Q: What are the two chains, and where do they meet?

A: The target is a HipA N-terminal subdomain 1 domain-containing protein from Pirellulaceae, possibly just one domain of it. The binder is a 75-residue, three-helix minibinder.
Target: MLDKVLRYLRGVSSGRGTEGIDRSNDAEFVLVLGRLPMLILSRNPQGWTMRYTEAFKKQSRIAPLVPFPDVNKIYRSPELWPFFSVRIPSIARPEVQRTVREEHLDYDDVAAMLRRFGRKSIADPFELRPTAHSNELIGAS
Starting binder: SNEKEEILQLLRDEIERSKASENPERELNRLASFLIELIDDAVNDPKYEAAADTLWDLHSEALDAAEEAREAAAQ

Predicted starting complex, target first:
Amino acid sequence: MLDKVLRYLRGVSSGRGTEGIDRSNDAEFVLVLGRLPMLILSRNPQGWTMRYTEAFKKQSRIAPLVPFPDVNKIYRSPELWPFFSVRIPSIARPEVQRTVREEHLDYDDVAAMLRRFGRKSIADPFELRPTAHSNELIGAS
Amino acid sequence: SNEKEEILQLLRDEIERSKASENPERELNRLASFLIELIDDAVNDPKYEAAADTLWDLHSEALDAAEEAREAAAQ
Repeated sequence: MLDKVLRYLRGVSSGRGTEGIDRSNDAEFVLVLGRLPMLILSRNPQGWTMRYTEAFKKQSRIAPLVPFPDVNKIYRSPELWPFFSVRIPSIARPEVQRTVREEHLDYDDVAAMLRRFGRKSIADPFELRPTAHSNELIGAS
Repeated sequence: SNEKEEILQLLRDEIERSKASENPERELNRLASFLIELIDDAVNDPKYEAAADTLWDLHSEALDAAEEAREAAAQ
């Protein structure tokens, strides 16, 4: 682990991007239950990709999510799955309209709406946390 | 050994450096993504399993700081 951290810090310090990060993704999220990362949800030009984490695959206490029964499968869809999209509140709600206006959000950008509103849900114990991949290189070297 | 504590201190220092950088939102979000990789590794490694909670706390700190940086840039 120390070597991995030192390599990351050298890459950041030199202005090089970290190798091994998929730079085709323009948005990424982790679904967590308490301290367990369960899955990674990513947006890319072809739509959405979802896969379970290695930590989730190696535990047996928590069953796979009903819409995603195969823990080894990489799920792909042109549209965001209902399991995630239900976390985005209706644009018809006045408080949502106000937030979208005040923060200059694009309500047609599903990833932006998911990032702003999708973190917590009263319907389940999961938290959907945004993670980020930079699509820009730090400086030209 | 002190390796676990060295790792955690390096990551805390990187949070502070990222907050003071020219593009703190971008750097903090990149660090948050890296912290998820470390957490995934730590849960599967008995040597680092005890550090997983602290890594989650640092991840939350980085995300919160990234959001603060985003809000400051929008003003």
Everything said here about structure or binding is computed, not measured. In the modelled complex, binder helix 1 lays I7, L10 and L11 against the target's nonpolar M1, L2, V5 and L9. Helix 2 crosses the middle: F34 and L38 touch target V5, E37 and D41 pair with target K4, and D40 reaches target E54 and A55. Helix 3 meets a basic edge, where D53 and D57 pair with target R35 and D64 with target R119.

Q: Would the R30K, W56M variant be a stronger or a weaker candidate for binding the target?

A: Stronger, it seems, and by a large predicted margin, so K30 and M56 are carried forward in the new incumbent. On helix 2, R30 lies against target Y8, while K30 only grazes Y8, G17 and T18. On helix 3, W56 sits against target V32, R35 and P37 and hydrogen-bonds to R35's backbone; M56 keeps light contact with R35, L36, P37 and A55. These thinner contacts don't explain the gain, and the two mutations arrive together, so neither earns the credit alone.

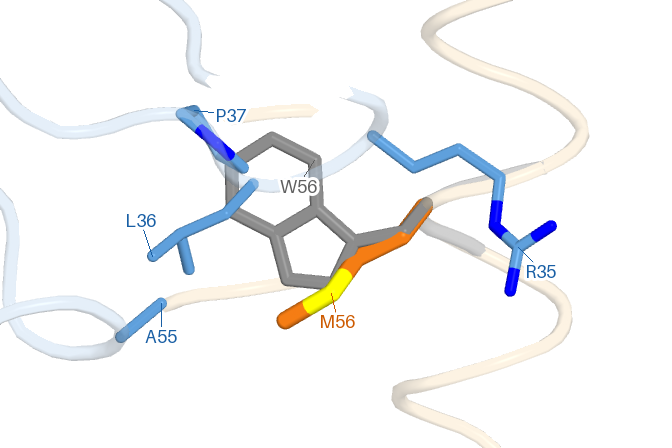
W56M near target R35, L36, P37 and A55, with the old side chain in gray, the new one in orange and the target's residues in blue. Here and below, any dashes link polar atoms that lie close in one sampled model; only those that persist from model to model count as bonds in the text.

Q: I wonder if you could help me understand the effect of R26L on how well the binder recognises the target.

A: Recognition looks essentially the same as the incumbent's in the predictions, so R26 stays. This helix 2 residue only brushes target L137, and L26 has no lasting contact at all. With so little touching before, there is probably little to lose.

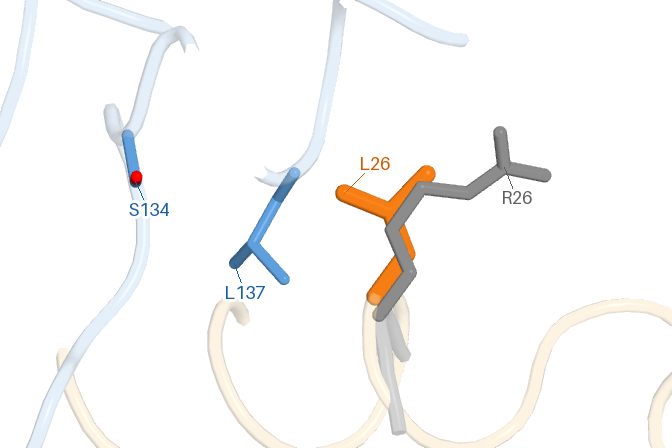
R26L, shown with target S134 and L137.

Q: I'm tempted to drop K30Y from the panel. Would that mean missing a better binder?

A: No, it is predicted to bind about the same, and the incumbent keeps K30. The lysine makes only light contact with target Y8, G17 and T18. Y30 rests more firmly on Y8, G17 and I21 and hydrogen-bonds to G17's backbone. The aromatic ring suits target Y8, yet the added contacts bring no predicted gain, and the model doesn't show why.

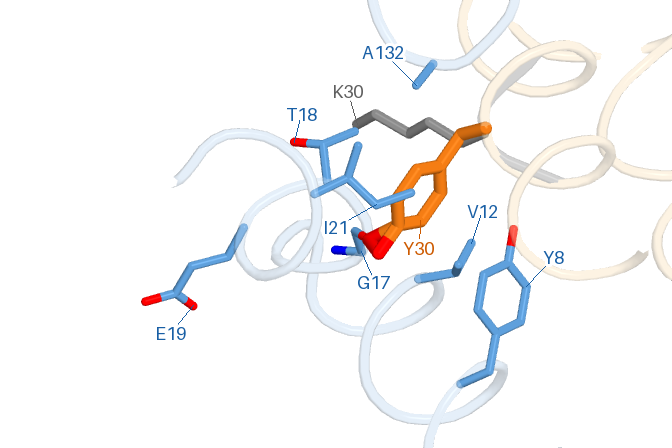
K30Y among target residues including Y8, G17, T18 and I21.

Q: Is D57N something I'd regret ordering, binding-wise?

A: Not really; predicted binding is unchanged, and D57 remains in the incumbent. On helix 3, D57 lies against target R35 and forms a salt bridge with it. N57 gives up the charge but stays against R35 and hydrogen-bonds to it. Keeping a polar partner for the arginine may be enough here.

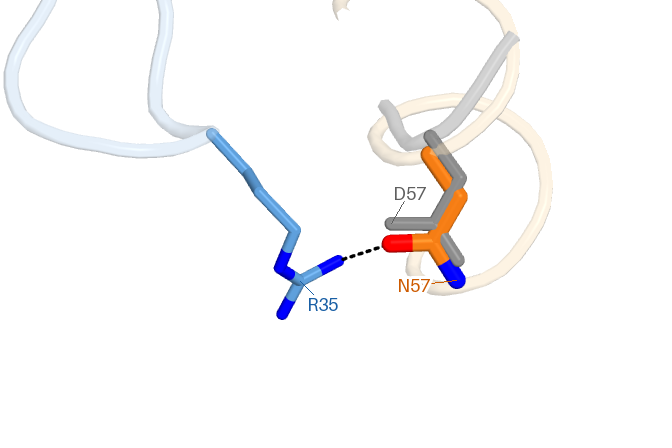
D57N beside target R35.

Q: Is E3M deleterious to binding of the target?

A: No, it is neutral by prediction, and the incumbent stands. Near the start of helix 1, E3 and M3 both rest on target L2. Methionine is the more natural match for a leucine, but this swap adds no new partner, and elsewhere E6 loses its contact with target L2 and L38 its contact with target M1. That may be why the better match doesn't show up as a gain.

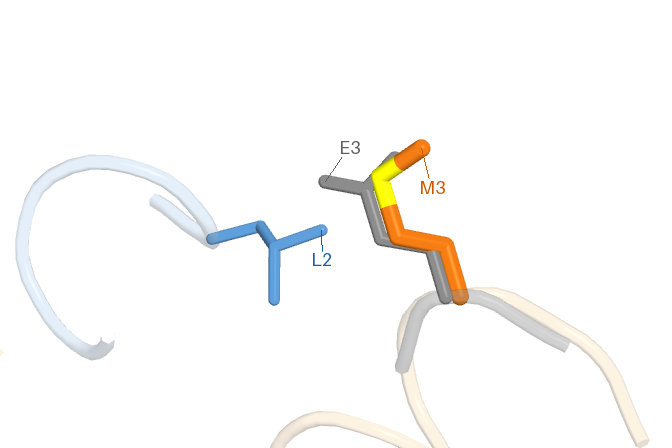
E3M at target L2.

Q: Would the D40Q variant be a stronger or a weaker candidate for binding the target?

A: Weaker, it seems, by a plain predicted step, so D40 stays. In the incumbent, this helix 2 aspartate sits against target T53 and E54 and hydrogen-bonds to the backbone of both E54 and A55. Q40 keeps the packing and the bond to E54 but loses the one to A55. Nearby, binder I36 moves its contact from target V30 to P37. The lost hydrogen bond is a plausible reason: glutamine is polar too, but it is longer and uncharged.

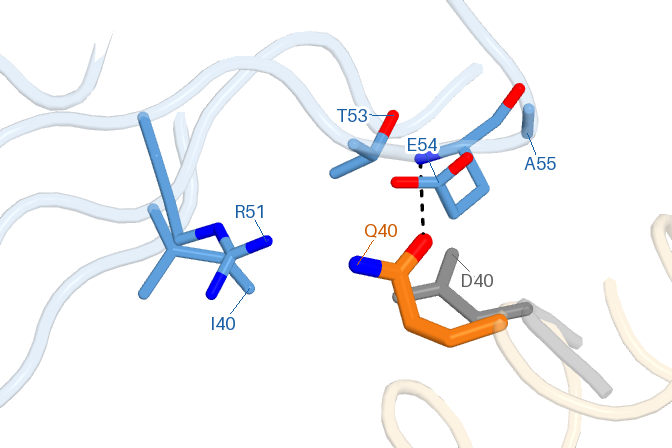
D40Q, with target T53, E54 and A55 among the residues drawn.

Q: I wonder if you could help me understand the effect of E25Y with L38A on how well the binder recognises the target.

A: Recognition looks essentially the same in the predictions, and neither mutation is carried forward. Both are on helix 2. E25 has no lasting target contact, whereas Y25 hydrogen-bonds to target S134. L38 sits against target M1 and V5, whereas the much smaller A38 just grazes M1. A gain at one site may offset a loss at the other, or neither may matter; this variant can't separate them.

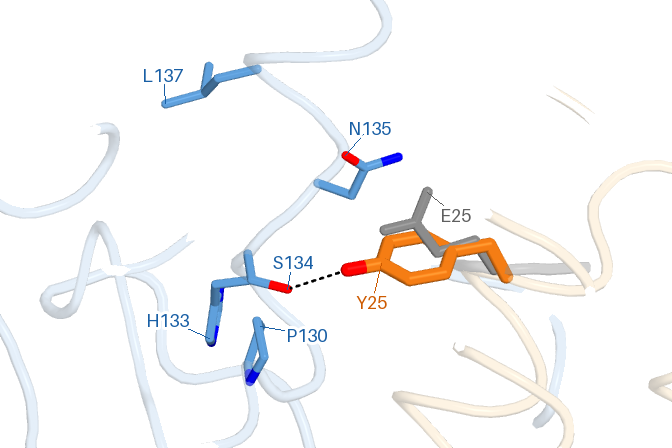
E25Y near target P130, H133 and S134.

Q: I'm tempted to drop E37N from the panel. Would that mean missing a better binder?

A: No, it is predicted to bind about the same, so the incumbent keeps E37. The glutamate forms a salt bridge with target K4, and the shorter, neutral N37 merely skims that lysine. Binder D41 also pairs with target K4 in the starting model, which may be why losing one acid costs little.

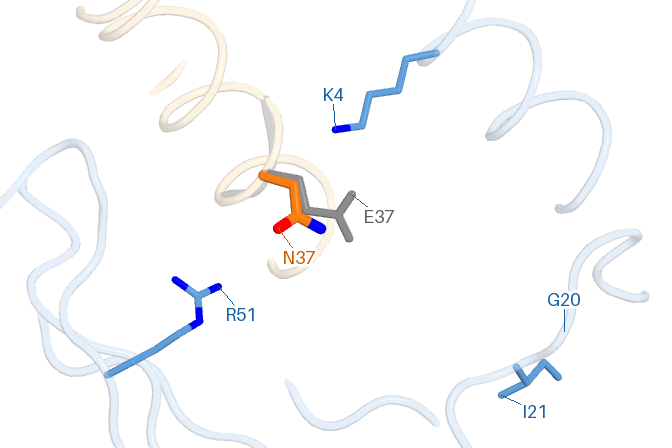
E37N, with target K4 among the residues drawn.

Q: Is L10M something I'd regret ordering, binding-wise?

A: Not really; binding is predicted to be unchanged, and L10 stays. The leucine sits midway along helix 1 against target V5 and L9. M10 touches those two and also L2 and L6, while binder E6 lets go of L2. One nonpolar side chain replaces another on a nonpolar patch, so similar binding is unsurprising.

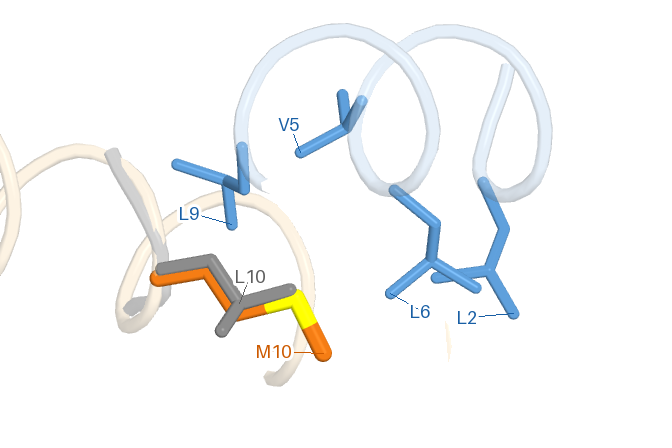
L10M among target L2, V5, L6 and L9.

Q: Is E14F deleterious to binding of the target?

A: No, it is neutral by prediction, and the incumbent is unchanged. Towards the end of helix 1, E14 lies against target L9. F14 keeps that contact and adds target Y8. An aromatic side chain suits both neighbours, yet the extra contact doesn't translate into a predicted gain.

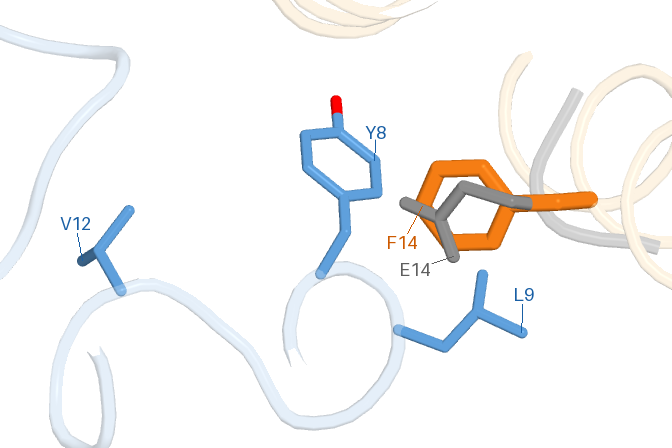
E14F near target Y8, L9 and V12.

Q: Would the E27N variant be a stronger or a weaker candidate for binding the target?

A: Neither; it seems equivalent in the predictions, and E27 is kept. The glutamate, on helix 2, only skims target Y8 and V12, and the shorter N27 still skims Y8. Contact this light probably contributes little either way.

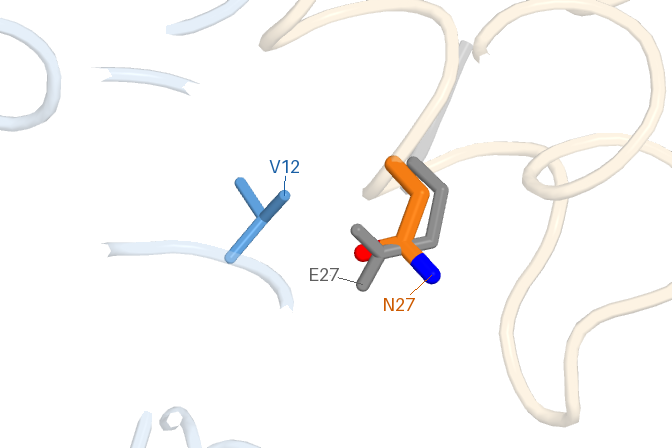
E27N beside target V12.

Q: I wonder if you could help me understand the effect of M56D on how well the binder recognises the target.

A: Recognition suffers badly by prediction, and the incumbent keeps M56. The methionine lightly touches target R35, L36, P37 and A55. D56 instead hydrogen-bonds to A55's backbone and forms a salt bridge with target K58. Meanwhile I36 loses target V30, and D40 loses its contact with T53 and its bond to E54's backbone. A likely reason is that a charged side chain now sits where a nonpolar one faced L36 and P37, and its new polar partners don't make up for that.

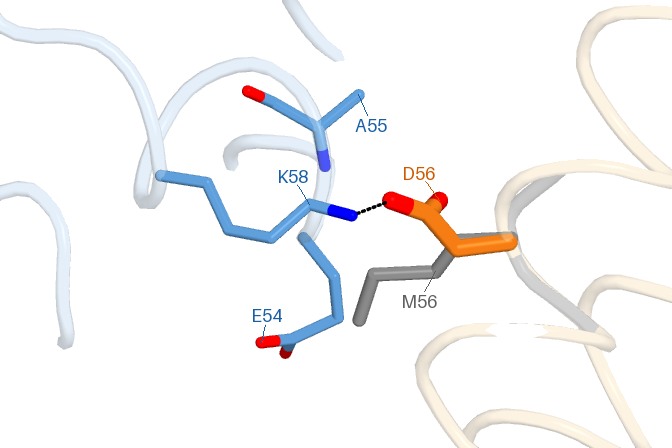
M56D with target E54, A55 and K58.

Q: I'm tempted to drop L10Y from the panel. Would that mean missing a better binder?

A: No, it is predicted to bind about the same, and L10 stays in the incumbent. Y10 gives up target V5 but keeps L9 and gains L2 and L6, while binder E6 again loses L2. As with methionine here, the larger side chain still finds nonpolar neighbours, so the patch seems tolerant of size and shape.

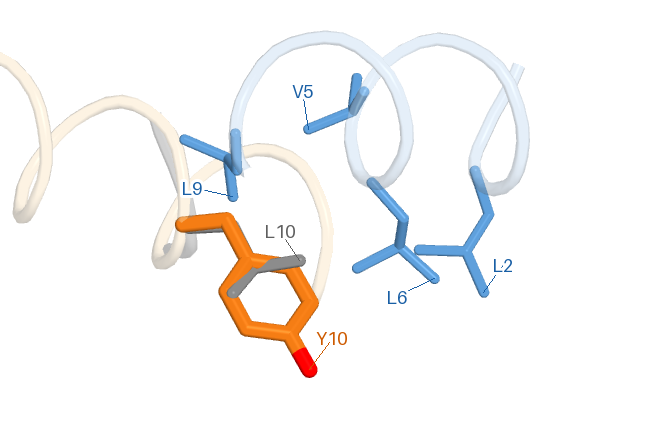
L10Y among target L2, V5, L6 and L9.

Q: Is L10V with D57S something I'd regret ordering, binding-wise?

A: Not really; predicted binding is unchanged, and neither mutation is adopted. On helix 1, the smaller V10 keeps target L9 but loses V5. On helix 3, S57 swaps the aspartate's salt bridge with target R35 for a hydrogen bond to it. Both positions keep a fitting partner, which may be why the pair holds up, though their separate effects are unknown.

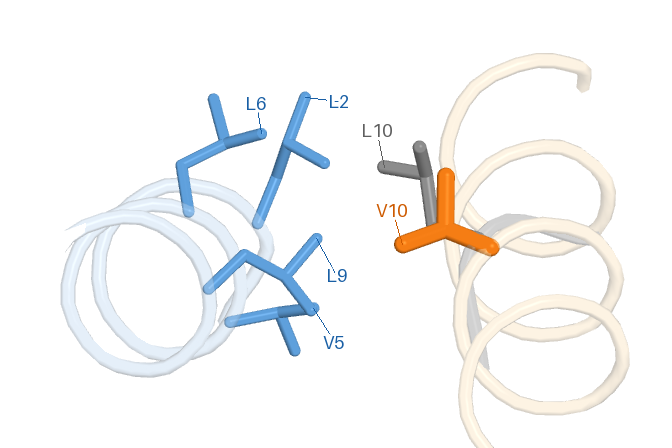
L10V among target L2, V5, L6 and L9.

Q: Is K30R with E67Q deleterious to binding of the target?

A: No, the pair is neutral by prediction, and the incumbent keeps K30 and E67. R30 returns to target Y8 and adds a salt bridge with target E19. On helix 3, E67 has a salt bridge with target R119, but the neutral Q67 only grazes R119 and R129. One charge pair appears as another goes, which may balance out. It also hints that K30 isn't the main source of the first gain, though E67Q clouds that reading.

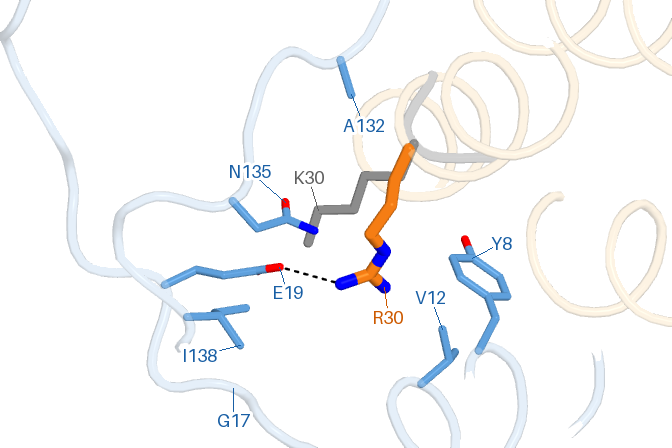
K30R, with target Y8, G17 and E19 among the residues drawn.

Q: Would the E37M, V43I variant be a stronger or a weaker candidate for binding the target?

A: Weaker, it seems, by a plain predicted step, so E37 and V43 stay. Both lie on helix 2. M37 loses the salt bridge with target K4 and finds no lasting contact, while I43 keeps valine's neighbours: target E54, A55 and K58. E37N loses that same salt bridge without a predicted cost, so its absence alone is a poor explanation. Binder D40 also loses target T53 and its hydrogen bond to A55's backbone, the same bond missing in D40Q, which may be the better clue. The two mutations can't be told apart.

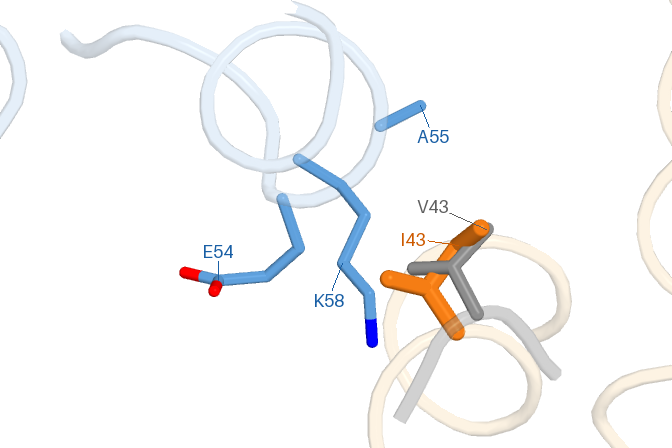
V43I against target E54, A55 and K58.

Q: I wonder if you could help me understand the effect of N29Q on how well the binder recognises the target.

A: Recognition improves by prediction, a plain gain, and Q29 joins K30 and M56 in the new incumbent. N29, on helix 2, touches only target T131. Q29 lies against P130, T131 and A132, and its backbone hydrogen-bonds with A132's backbone. Glutamine keeps the same polar group on a longer side chain, which probably helps it cover more of this loop.

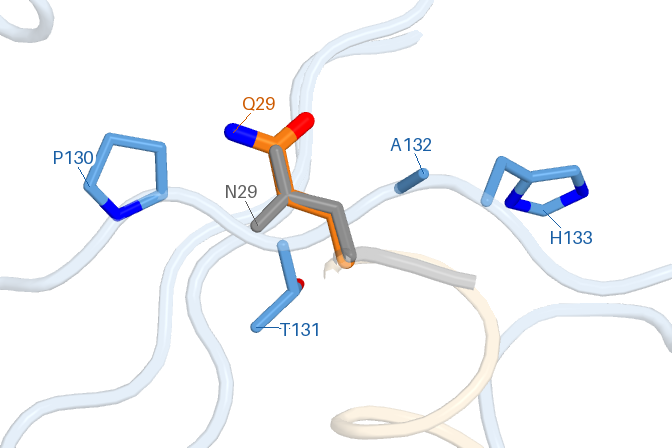
N29Q near target P130, T131 and A132.

Q: I'm tempted to drop E14G from the panel. Would that mean missing a better binder?

A: No, it is predicted to bind about the same as the new incumbent, which keeps E14. Glycine has no side chain to offer, so G14 just grazes target L9, while binder L10 picks up target L6. Since neither phenylalanine nor glycine shifts the prediction here, this position seems to carry little weight.

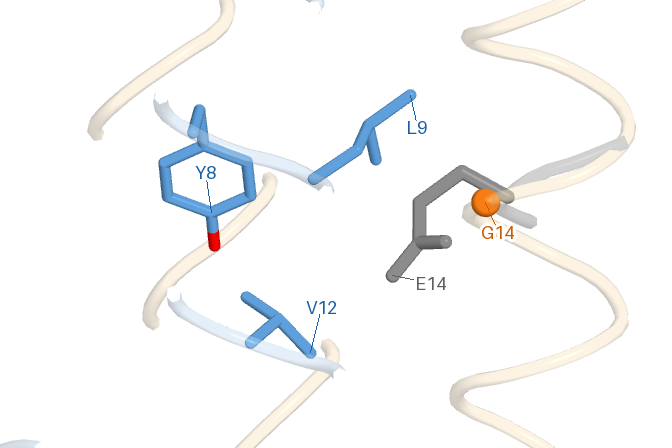
E14G near target Y8, L9 and V12.

Q: Which design is the best overall, then?

A: The N29Q variant, which differs from the starting binder by R30K, W56M and N29Q. It is predicted to be far better than the start, with a confidently modelled interface.
Best binder: SNEKEEILQLLRDEIERSKASENPERELQKLASFLIELIDDAVNDPKYEAAADTLMDLHSEALDAAEEAREAAAQ

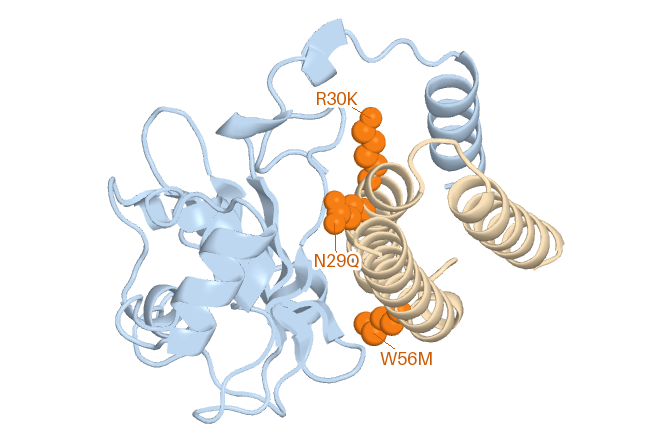
The whole complex, with the target in pale blue, the binder in pale orange and the side chains that differ from the start as orange spheres.

Q: What does this target want from a binder?

A: On helix 1, the predictions favor nonpolar side chains against target M1, L2, V5 and L9. Position 10 accepts leucine, methionine or tyrosine, and valine alongside D57S. Position 14 is permissive.

On helix 2, they favor glutamine at 29, long enough to cover target P130 to A132, and aspartate at 40, bonded to the backbone of E54 and A55. Position 30 is flexible: tyrosine matches lysine, as does arginine when paired with E67Q. An acid at 37 pairs with target K4 but isn't strictly needed, since asparagine does as well. F34 and L31 also make contact, but no mutation tests them.

On helix 3, position 56 wants an uncharged, nonpolar side chain. Methionine is favored over tryptophan, though only in company with R30K. Position 57 needs a polar partner for target R35, and aspartate or asparagine will do.

What to avoid is clearest at two places: an acid at 56, even one that finds a salt bridge, and anything that disturbs D40's hydrogen bonds. The E37M and V43I pair is also best left out, though which half does the harm remains open. More contacts alone are no guarantee, as K30Y and E14F show.